The target is a pyridoxamine 5'-phosphate oxidase N-terminal domain-containing protein.

Target sequence: MATDPRNPSDSYLSFWREYHMCTLTTPRPNGTPHVVAVGVTYDPEGGYARVITNKHSRKVANVLAAGPDGARVAVCQVDRRRWATLEGVAHIRTEAEAVADAVARYAERYGRTPAENPDRVVIEIALTRAMGRA

Starting nanobody, numbered sequentially along the chain: EVQLVESGGGLVQPGRSLTLSCAASGFTISGFVMTWYRQAPGKQRELVAFIWLGLPYYADSVKGRFTISRDNAKNSIYLQMNSLRPEDTALYYCAARRLPRSGSSRSKTYWGQGTQVTVSS

Computed backbone of the complex, before any changes:
């Protein structure tokens, strides 16, 4: 059932706060899906999901290749019968403050702070849809 | 006041090389995603290559034959096109965009007028 990503149920939000690795799907330039394992943080108040990654990665190149309107992407996590998908439009953030915020959110969810990385960027997903059963 | 001006197009035989240039004025390219697109008659515009923070990307159809580069001092990007084929015939466009700031999904794209590349025997 689709829900408002800015107003999740308590159980849906709780599922996104638990430790779960997720998938990120980005479009390749030819329209085919690229799917890789990532950490995700969900910010319903702001209406975003965030993925921290390296600026050299294929997922970053895919987002940039989609052009100025951003890339249509999805993130998903599954735990047995529970699952959750967030969909939206992704852009790349490079500002030090945005990266630091995303790293702090990642550390809160996953229980560790990533090592410093000058090549770290954020895939910031402006959420349009939330789906799942949690 | 913002301009992108492409040059270096022309008629060449298959297997030859061309270098396209795109000179920017009215802004500094160093923080922008700088992109080459091409469009053949009756076809959709396609991404050829882009460069961002010194990192190039190439469409599969041109990888290994084309090289994008950036010269910040000349405020320009280049596309070195080697081993040209008839299917590379197109109008080649330069485009520039800045990544949107946090909290915004809008960014402005600047476009050049294009330079024609024709590859024929």
């Amino acid at each position: 059932m689709a829900t408002d990503p800015r107003n999740p149920s308590d159980s849906y939000l709780s599922f996104w706060r638990e430790y779960h690795m997720c998938t990120l799907t980005t479009p390749r330039p030819n329209g085919t899906p690229h799917v890789v394992a990532v950490g995700v943080t969900y910010d319903p108040e702001g209406g975003y999901a965030r993925v921290i990654t390296n600026k050299h990665s294929r997922k970053v190149a895919n987002v940039l290749a989609a052009g100025p309107d951003g890339a249509r992407v999805a993130v998903c996590q599954v735990d047995r019968r529970r699952w959750a998908t967030l969909e939206g439009v992704a852009h790349i953030r490079t500002e030090a403050e945005a990266v630091a915020d995303a790293v702090a959110r990642y550390a809160e969810r996953y229980g560790r702070t990533p090592a410093e990385n000058p090549d770290r960027v954020v895939i910031e997903i402006a959420l349009t849809r939330a789906m799942g059963r949690a | 006041e913002v301009q992108l001006v492409e040059s270096g197009g022309g008629l060449v035989q298959p297997g030859r090389s061309l270098t396209l240039s795109c000179a920017a004025s009215g802004f500094t390219i160093s923080g922008f995603v700088m992109t080459w697109y091409r469009q053949a008659p009756g076809k959709q515009r396609e991404l050829v290559a882009f460069i961002w923070l010194g990192l190039p990307y190439y469409a599969d159809s041109v990888k290994g034959r084309f090289t994008i580069s950036r010269d910040n001092a000349k405020n320009s990007i280049y596309l070195q096109m080697n081993s040209l084929r008839p299917e590379d015939t197109a109008l080649y466009y330069c485009a520039a965009r800045r990544l949107p700031r946090s909290g915004s999904s809008r960014s402005k794209t600047y476009w050049g007028q294009g330079t024609q590349v024709t590859v024929s025997s």

All structures and binding effects here come from computation, not measurement.

Is W52F/L55I/G103S bad news for the nanobody's binding?

Prediction: Yes, binding suffers. In CDR2, W52 spans target K55, V60, L64, I92 and T94, while the smaller phenylalanine reaches only L64 and T94. Binder I55 keeps leucine's partners, and S103 in CDR3 meets target A126. The smaller ring is a plausible cause, though this variant cannot isolate it.

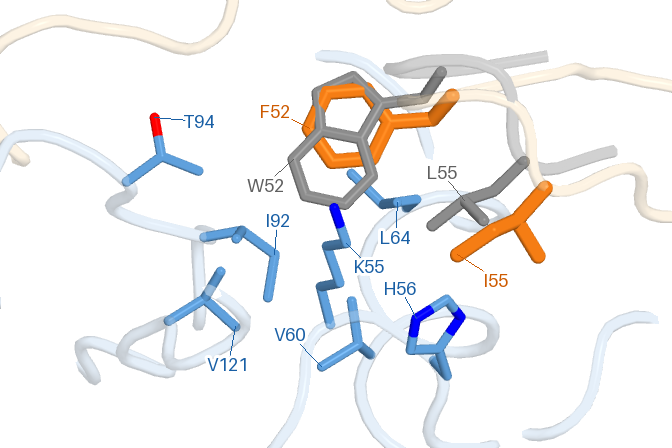
W52F and L55I near target K55, H56, L64 and T94, with old side chains gray, new ones orange and target residues blue. These views use one predicted model apiece and draw its polar contacts as dashes; the discussion ignores those that don't recur across predictions.

Is binding gained or reduced with V33D/S102G?

Prediction: Sharply reduced, with no reliable bound structure. V33 in CDR1 grazes target L64, so aspartate may put a charge beside a greasy surface. In CDR3, glycine removes the side chain of S102, a residue that hydrogen-bonds to target E124.

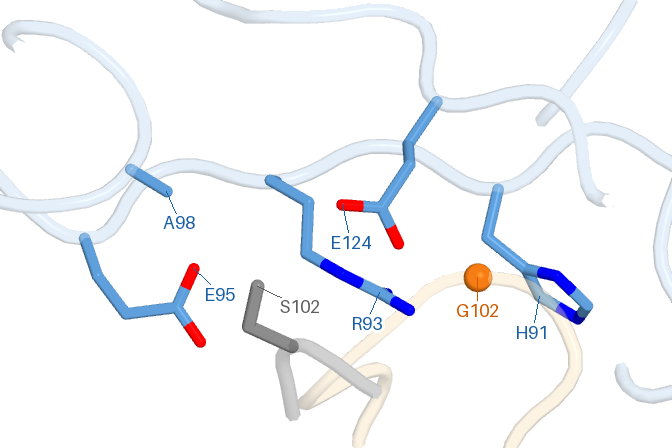
S102G laid onto the earlier pose, near target R93, E95 and E124.

Good or bad for binding: P56I?

Prediction: Neither. This CDR2 position makes no lasting contact with either side chain, although binder L55 takes over from Y57 against target A61. The starting sequence remains the working design.

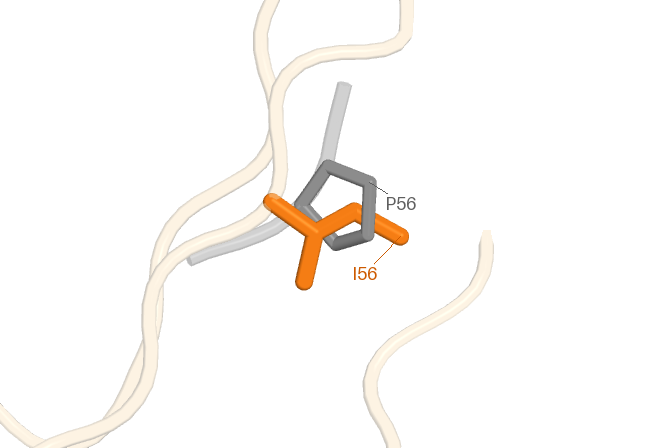
P56I, with no target residue close enough to draw.

Does W52F alone hurt binding?

Prediction: Yes, it weakens. Position 52 again loses target K55, V60 and I92, and binder S102 loses its hydrogen bond to target E124. Tryptophan's broad double ring appears to cover this largely hydrophobic patch better than a single ring can.

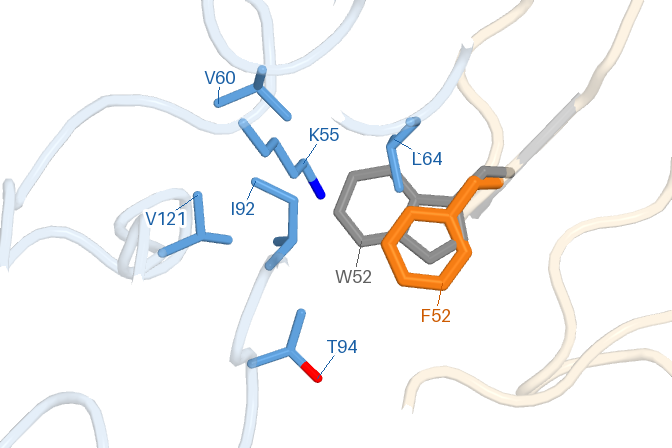
W52F among target K55, V60, L64, I92 and T94.

Does binding rise or fall with L55I/Y57D/K108V?

Prediction: It rises a great deal. In CDR2, Y57 rests against target P29 and A61, whereas D57 forms a salt bridge with target R58. Binder I55 still touches target K55 and H56, and position 108 in CDR3 has no steady contact before or after. The new charge pair is the likeliest explanation, but it is not tested alone. All three changes enter the working design.

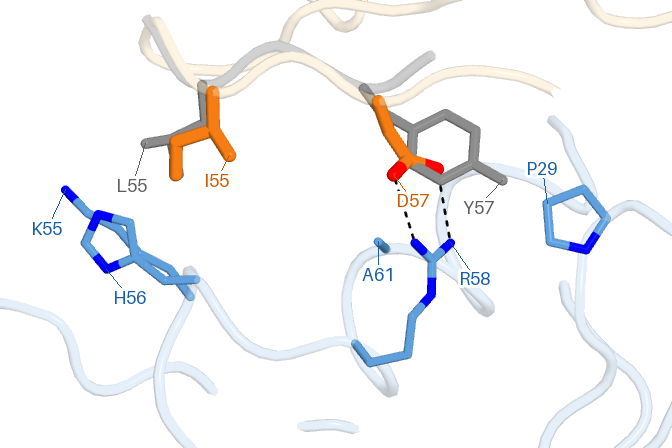
Y57D and L55I near target P29, K55, H56, R58 and A61.

Is F50R/R97F/S102Q good or bad for binding?

Prediction: Very bad, and the nanobody cannot be placed with confidence. F50 in CDR2 lies on target A61, L64 and A65, a nonpolar helix face that probably suits arginine poorly. In CDR3, R97 hydrogen-bonds to the backbone of target L64 and G67, which a phenylalanine side chain cannot do. Any of the three changes could contribute.

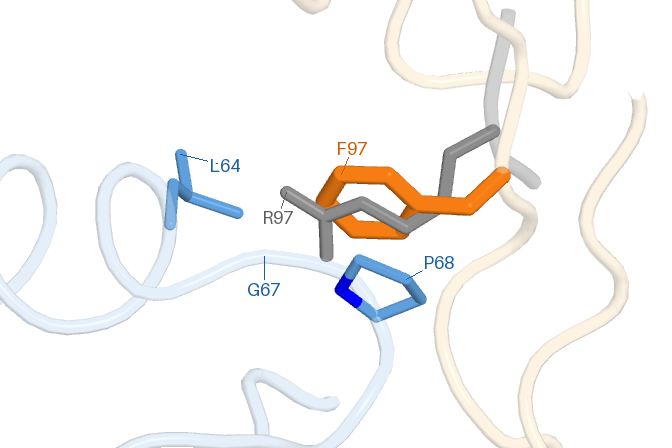
R97F beside target L64, G67 and P68.

Is P100D bad news for binding?

Prediction: Yes, binding suffers badly. P100 in CDR3 sits against target H91 and makes a backbone hydrogen bond to target R93. Aspartate loses both and only brushes target E95. Lost packing, a looser loop and repulsion between the acids are all possible reasons.

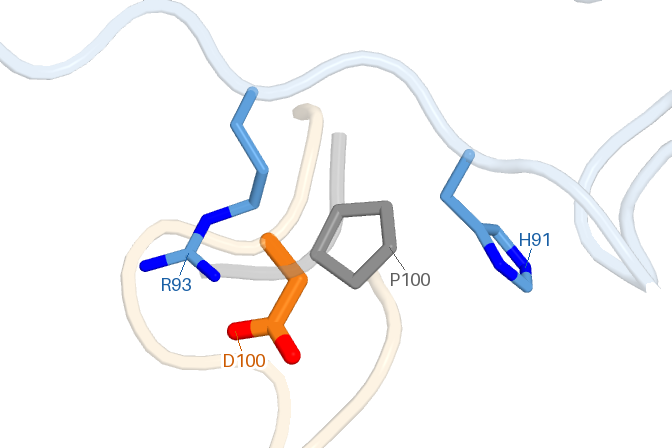
P100D beside target H91 and R93.

Is binding gained or reduced with R97Y?

Prediction: Gained. Tyrosine keeps the hydrogen bond to the backbone of target L64 and the packing against G67 and P68. The bond to G67 goes, as does binder L99's contact with L64, so the contacts alone do not explain the gain. Perhaps a flat, less flexible side chain suits this glycine-proline loop. Y97 joins the working design.

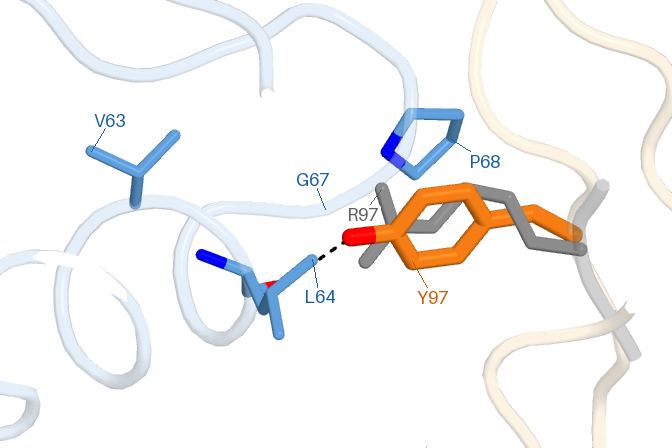
R97Y beside target V63, L64, G67 and P68.

Good or bad for binding: V33I/S107L?

Prediction: Very bad. Isoleucine, like valine, only skims target L64. In CDR3, L107 makes fuller contact with target P68 than serine does, while binder S102 loses a hydrogen bond to target R93. These small shifts do not readily explain so large a drop.

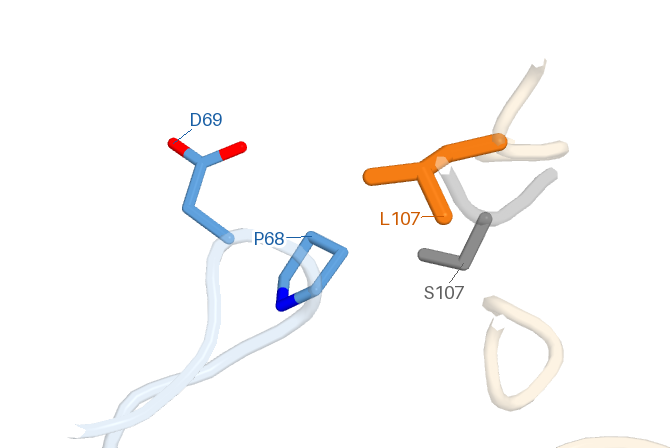
S107L near target P68 and D69.

Does P100R/T109Y hurt binding?

Prediction: No, binding improves. R100 stays against target H91 and adds a hydrogen bond to it, and binder R101 gains a backbone bond to target R93. Further along CDR3, Y109 covers target G67 and P68, where threonine hardly reaches P68. Either change could be responsible, and the working design takes both.

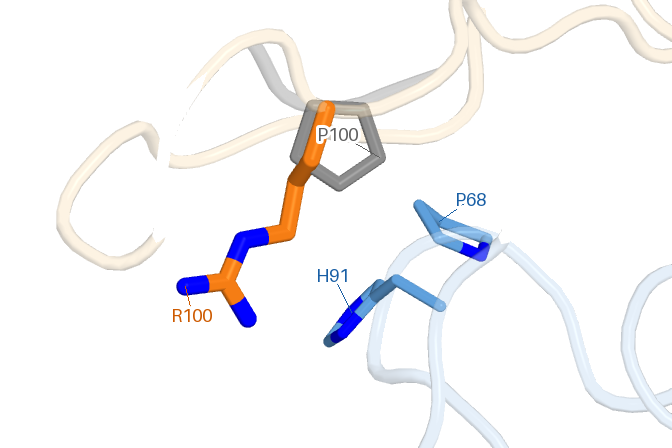
P100R with target H91 and P68.

Does binding rise or fall with L53Y/S107L?

Prediction: It falls. Position 53 in CDR2 stays at the fringe, near target K55. Binder L107 again settles on target P68, but R100 loses its hydrogen bond to target H91 and Y109 slips off target G67. Both variants containing S107L fare poorly, hinting that leucine here disturbs the rest of CDR3.

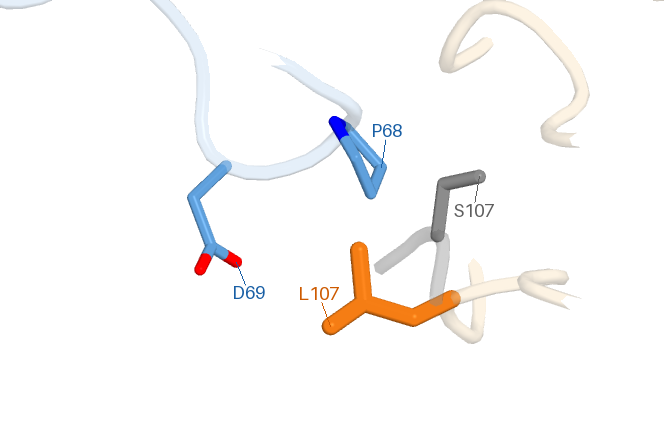
S107L beside target P68 and D69.

Is I55L/Y97G/R106W good or bad for binding?

Prediction: Very bad, and no convincing complex emerges. Glycine strips away the ring and hydroxyl that engage target L64, G67 and P68. That makes it the main suspect, since I55L restores the starting residue and R106 in CDR3 has no stable contact to lose.

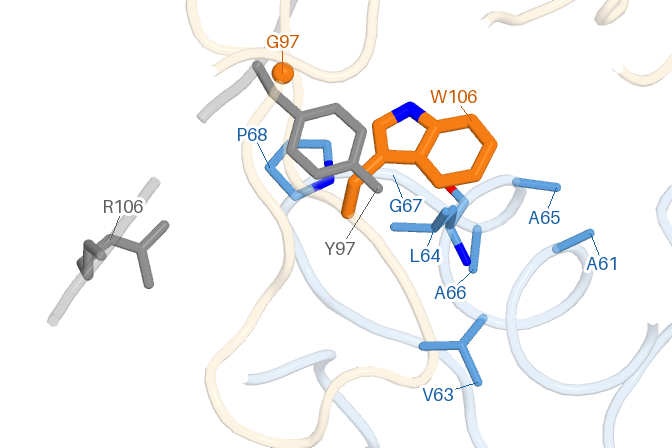
Y97G and R106W laid onto the earlier pose, with target L64, A65, G67 and P68.

Is F50L/W52Y/Y97Q bad news for binding?

Prediction: Yes, binding drops steeply and the docking becomes uncertain. Binder F50, W52 and Y97 all touch target L64, and each is replaced by something smaller. This probably dismantles the aromatic cluster around the helix, though the individual costs are unknown.

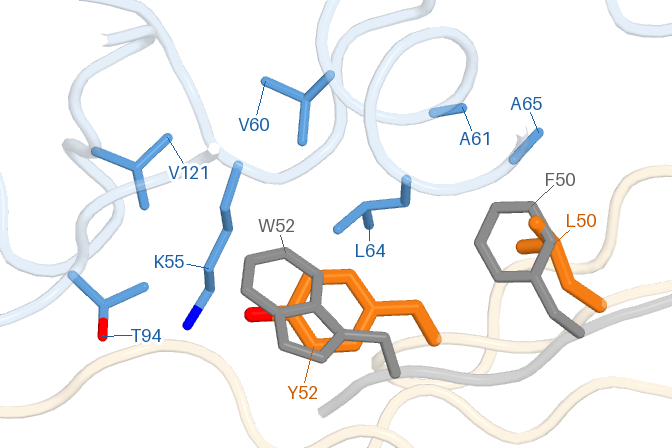
W52Y and F50L near target K55, A61, L64, A65 and T94.

Is binding gained or reduced with L99F/R101Y?

Prediction: Greatly reduced. In CDR3, F99 keeps leucine's contact with target I92 and extends to P68 and H91. However, position 101 loses its backbone bond to target R93, and binder R100 its bond to H91. The extra packing apparently cannot make up for a less well anchored loop.

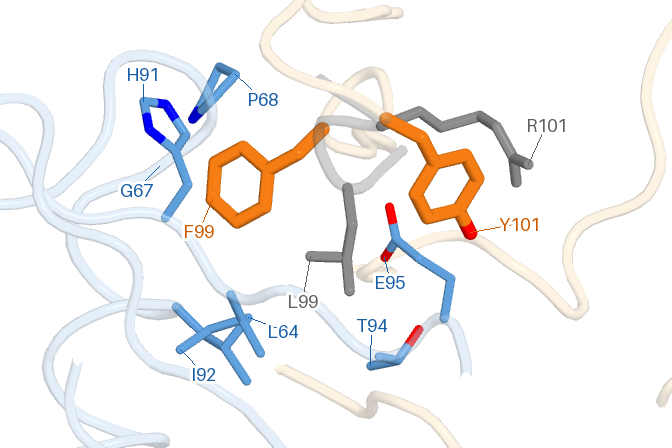
L99F and R101Y near target P68, H91, I92 and E95.

Good or bad for binding: Y97N/R100L/V108M?

Prediction: Very bad. The shorter N97 still touches target P68 but loses G67 and the bond to L64's backbone. Binder L100 leaves target H91 altogether, and M108 loses valine's faint contact with P68. Weakening positions 97 and 100 together probably accounts for the drop.

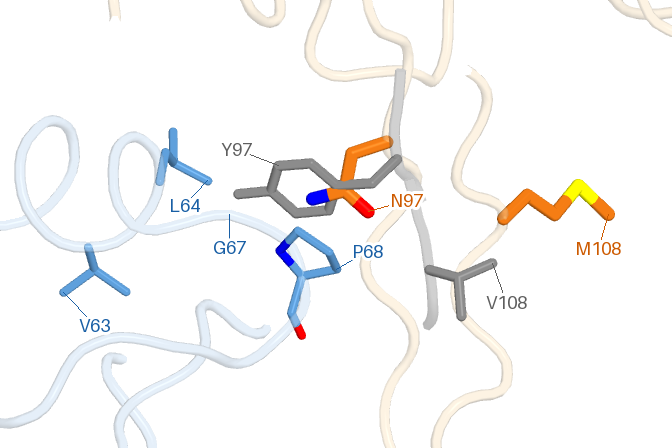
Y97N and V108M with target L64, G67 and P68.

Does W52Y/R101Y hurt binding?

Prediction: Yes, severely. Y52 reaches only target L64 and T94, just as phenylalanine does, giving up K55 and I92. Binder Y101 again lacks the backbone bond to target R93, suggesting that a side chain can matter through the way it positions the backbone.

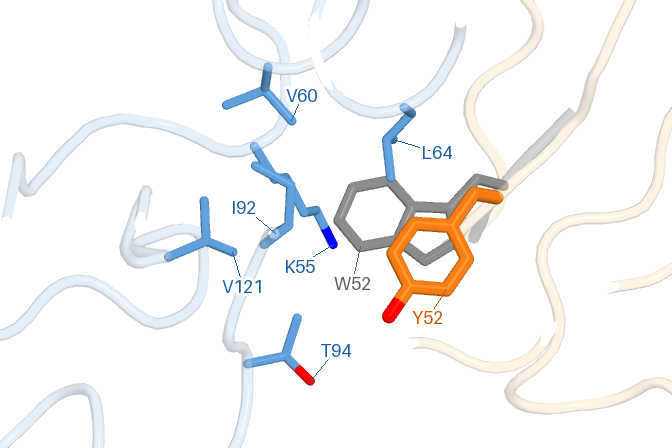
W52Y among target K55, L64, I92 and T94.

Does binding rise or fall with V33W/S102E?

Prediction: It falls sharply, leaving no trustworthy structure to inspect. Binder V33 and S102 only graze target L64 and R93, respectively. Tryptophan may crowd the interface, and glutamate may be repelled by target E95 and E124, but both ideas are conjecture.

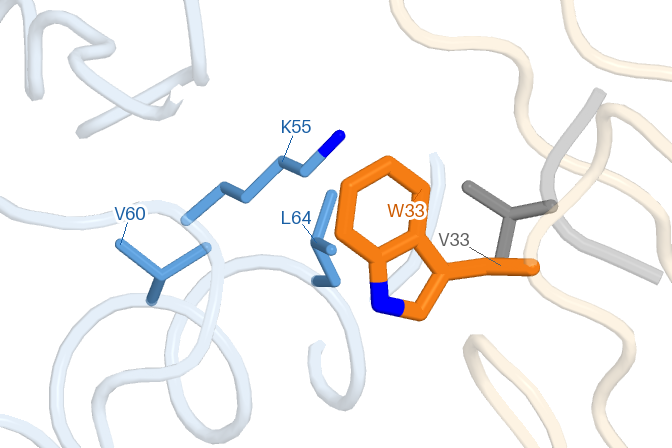
V33W near target K55, V60 and L64.

The best design overall carries L55I/Y57D/R97Y/P100R/K108V/T109Y. It is predicted to bind far better than the starting nanobody, with a confidently modelled interface.

Final sequence: EVQLVESGGGLVQPGRSLTLSCAASGFTISGFVMTWYRQAPGKQRELVAFIWLGIPDYADSVKGRFTISRDNAKNSIYLQMNSLRPEDTALYYCAAYRLRRSGSSRSVYYWGQGTQVTVSS

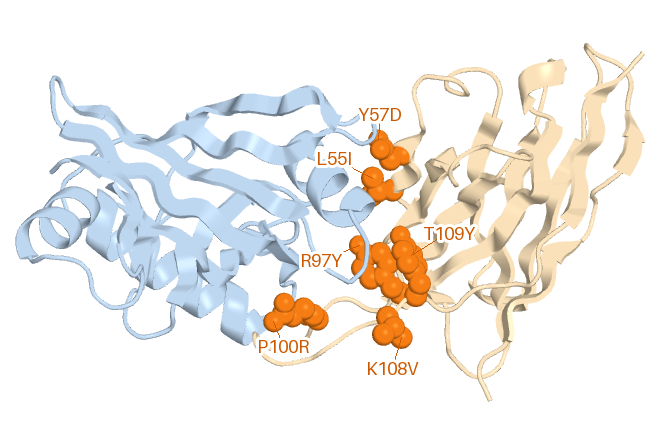
The final complex, with the target pale blue, the binder pale orange and side chains that differ from the start as orange spheres.

For this target, the predictions favor large aromatic side chains around the helix containing L64. Binder F50 covers its nonpolar face, and W52 bridges across to target I92 and T94. At binder position 97, they favor tyrosine, which both lies against the target's G67–P68 loop and donates a hydrogen bond to the backbone of L64.

Around that core, they favor an acid at binder position 57 facing target R58, a residue at 100 that packs and hydrogen-bonds with target H91, and a ring at 109 over target P68, though each of these arrives alongside other changes. Aliphatic side chains at binder positions 55 and 99 complete the packing, and R101 holds its backbone against target R93.

The predictions argue most directly against shrinking W52 or placing aspartate at 100. Combined changes also caution against replacing binder V33 or F50, shortening Y97, or introducing Y101 or L107. An added contact seems to be worth little when the existing CDR3 hydrogen bonds are lost along with it.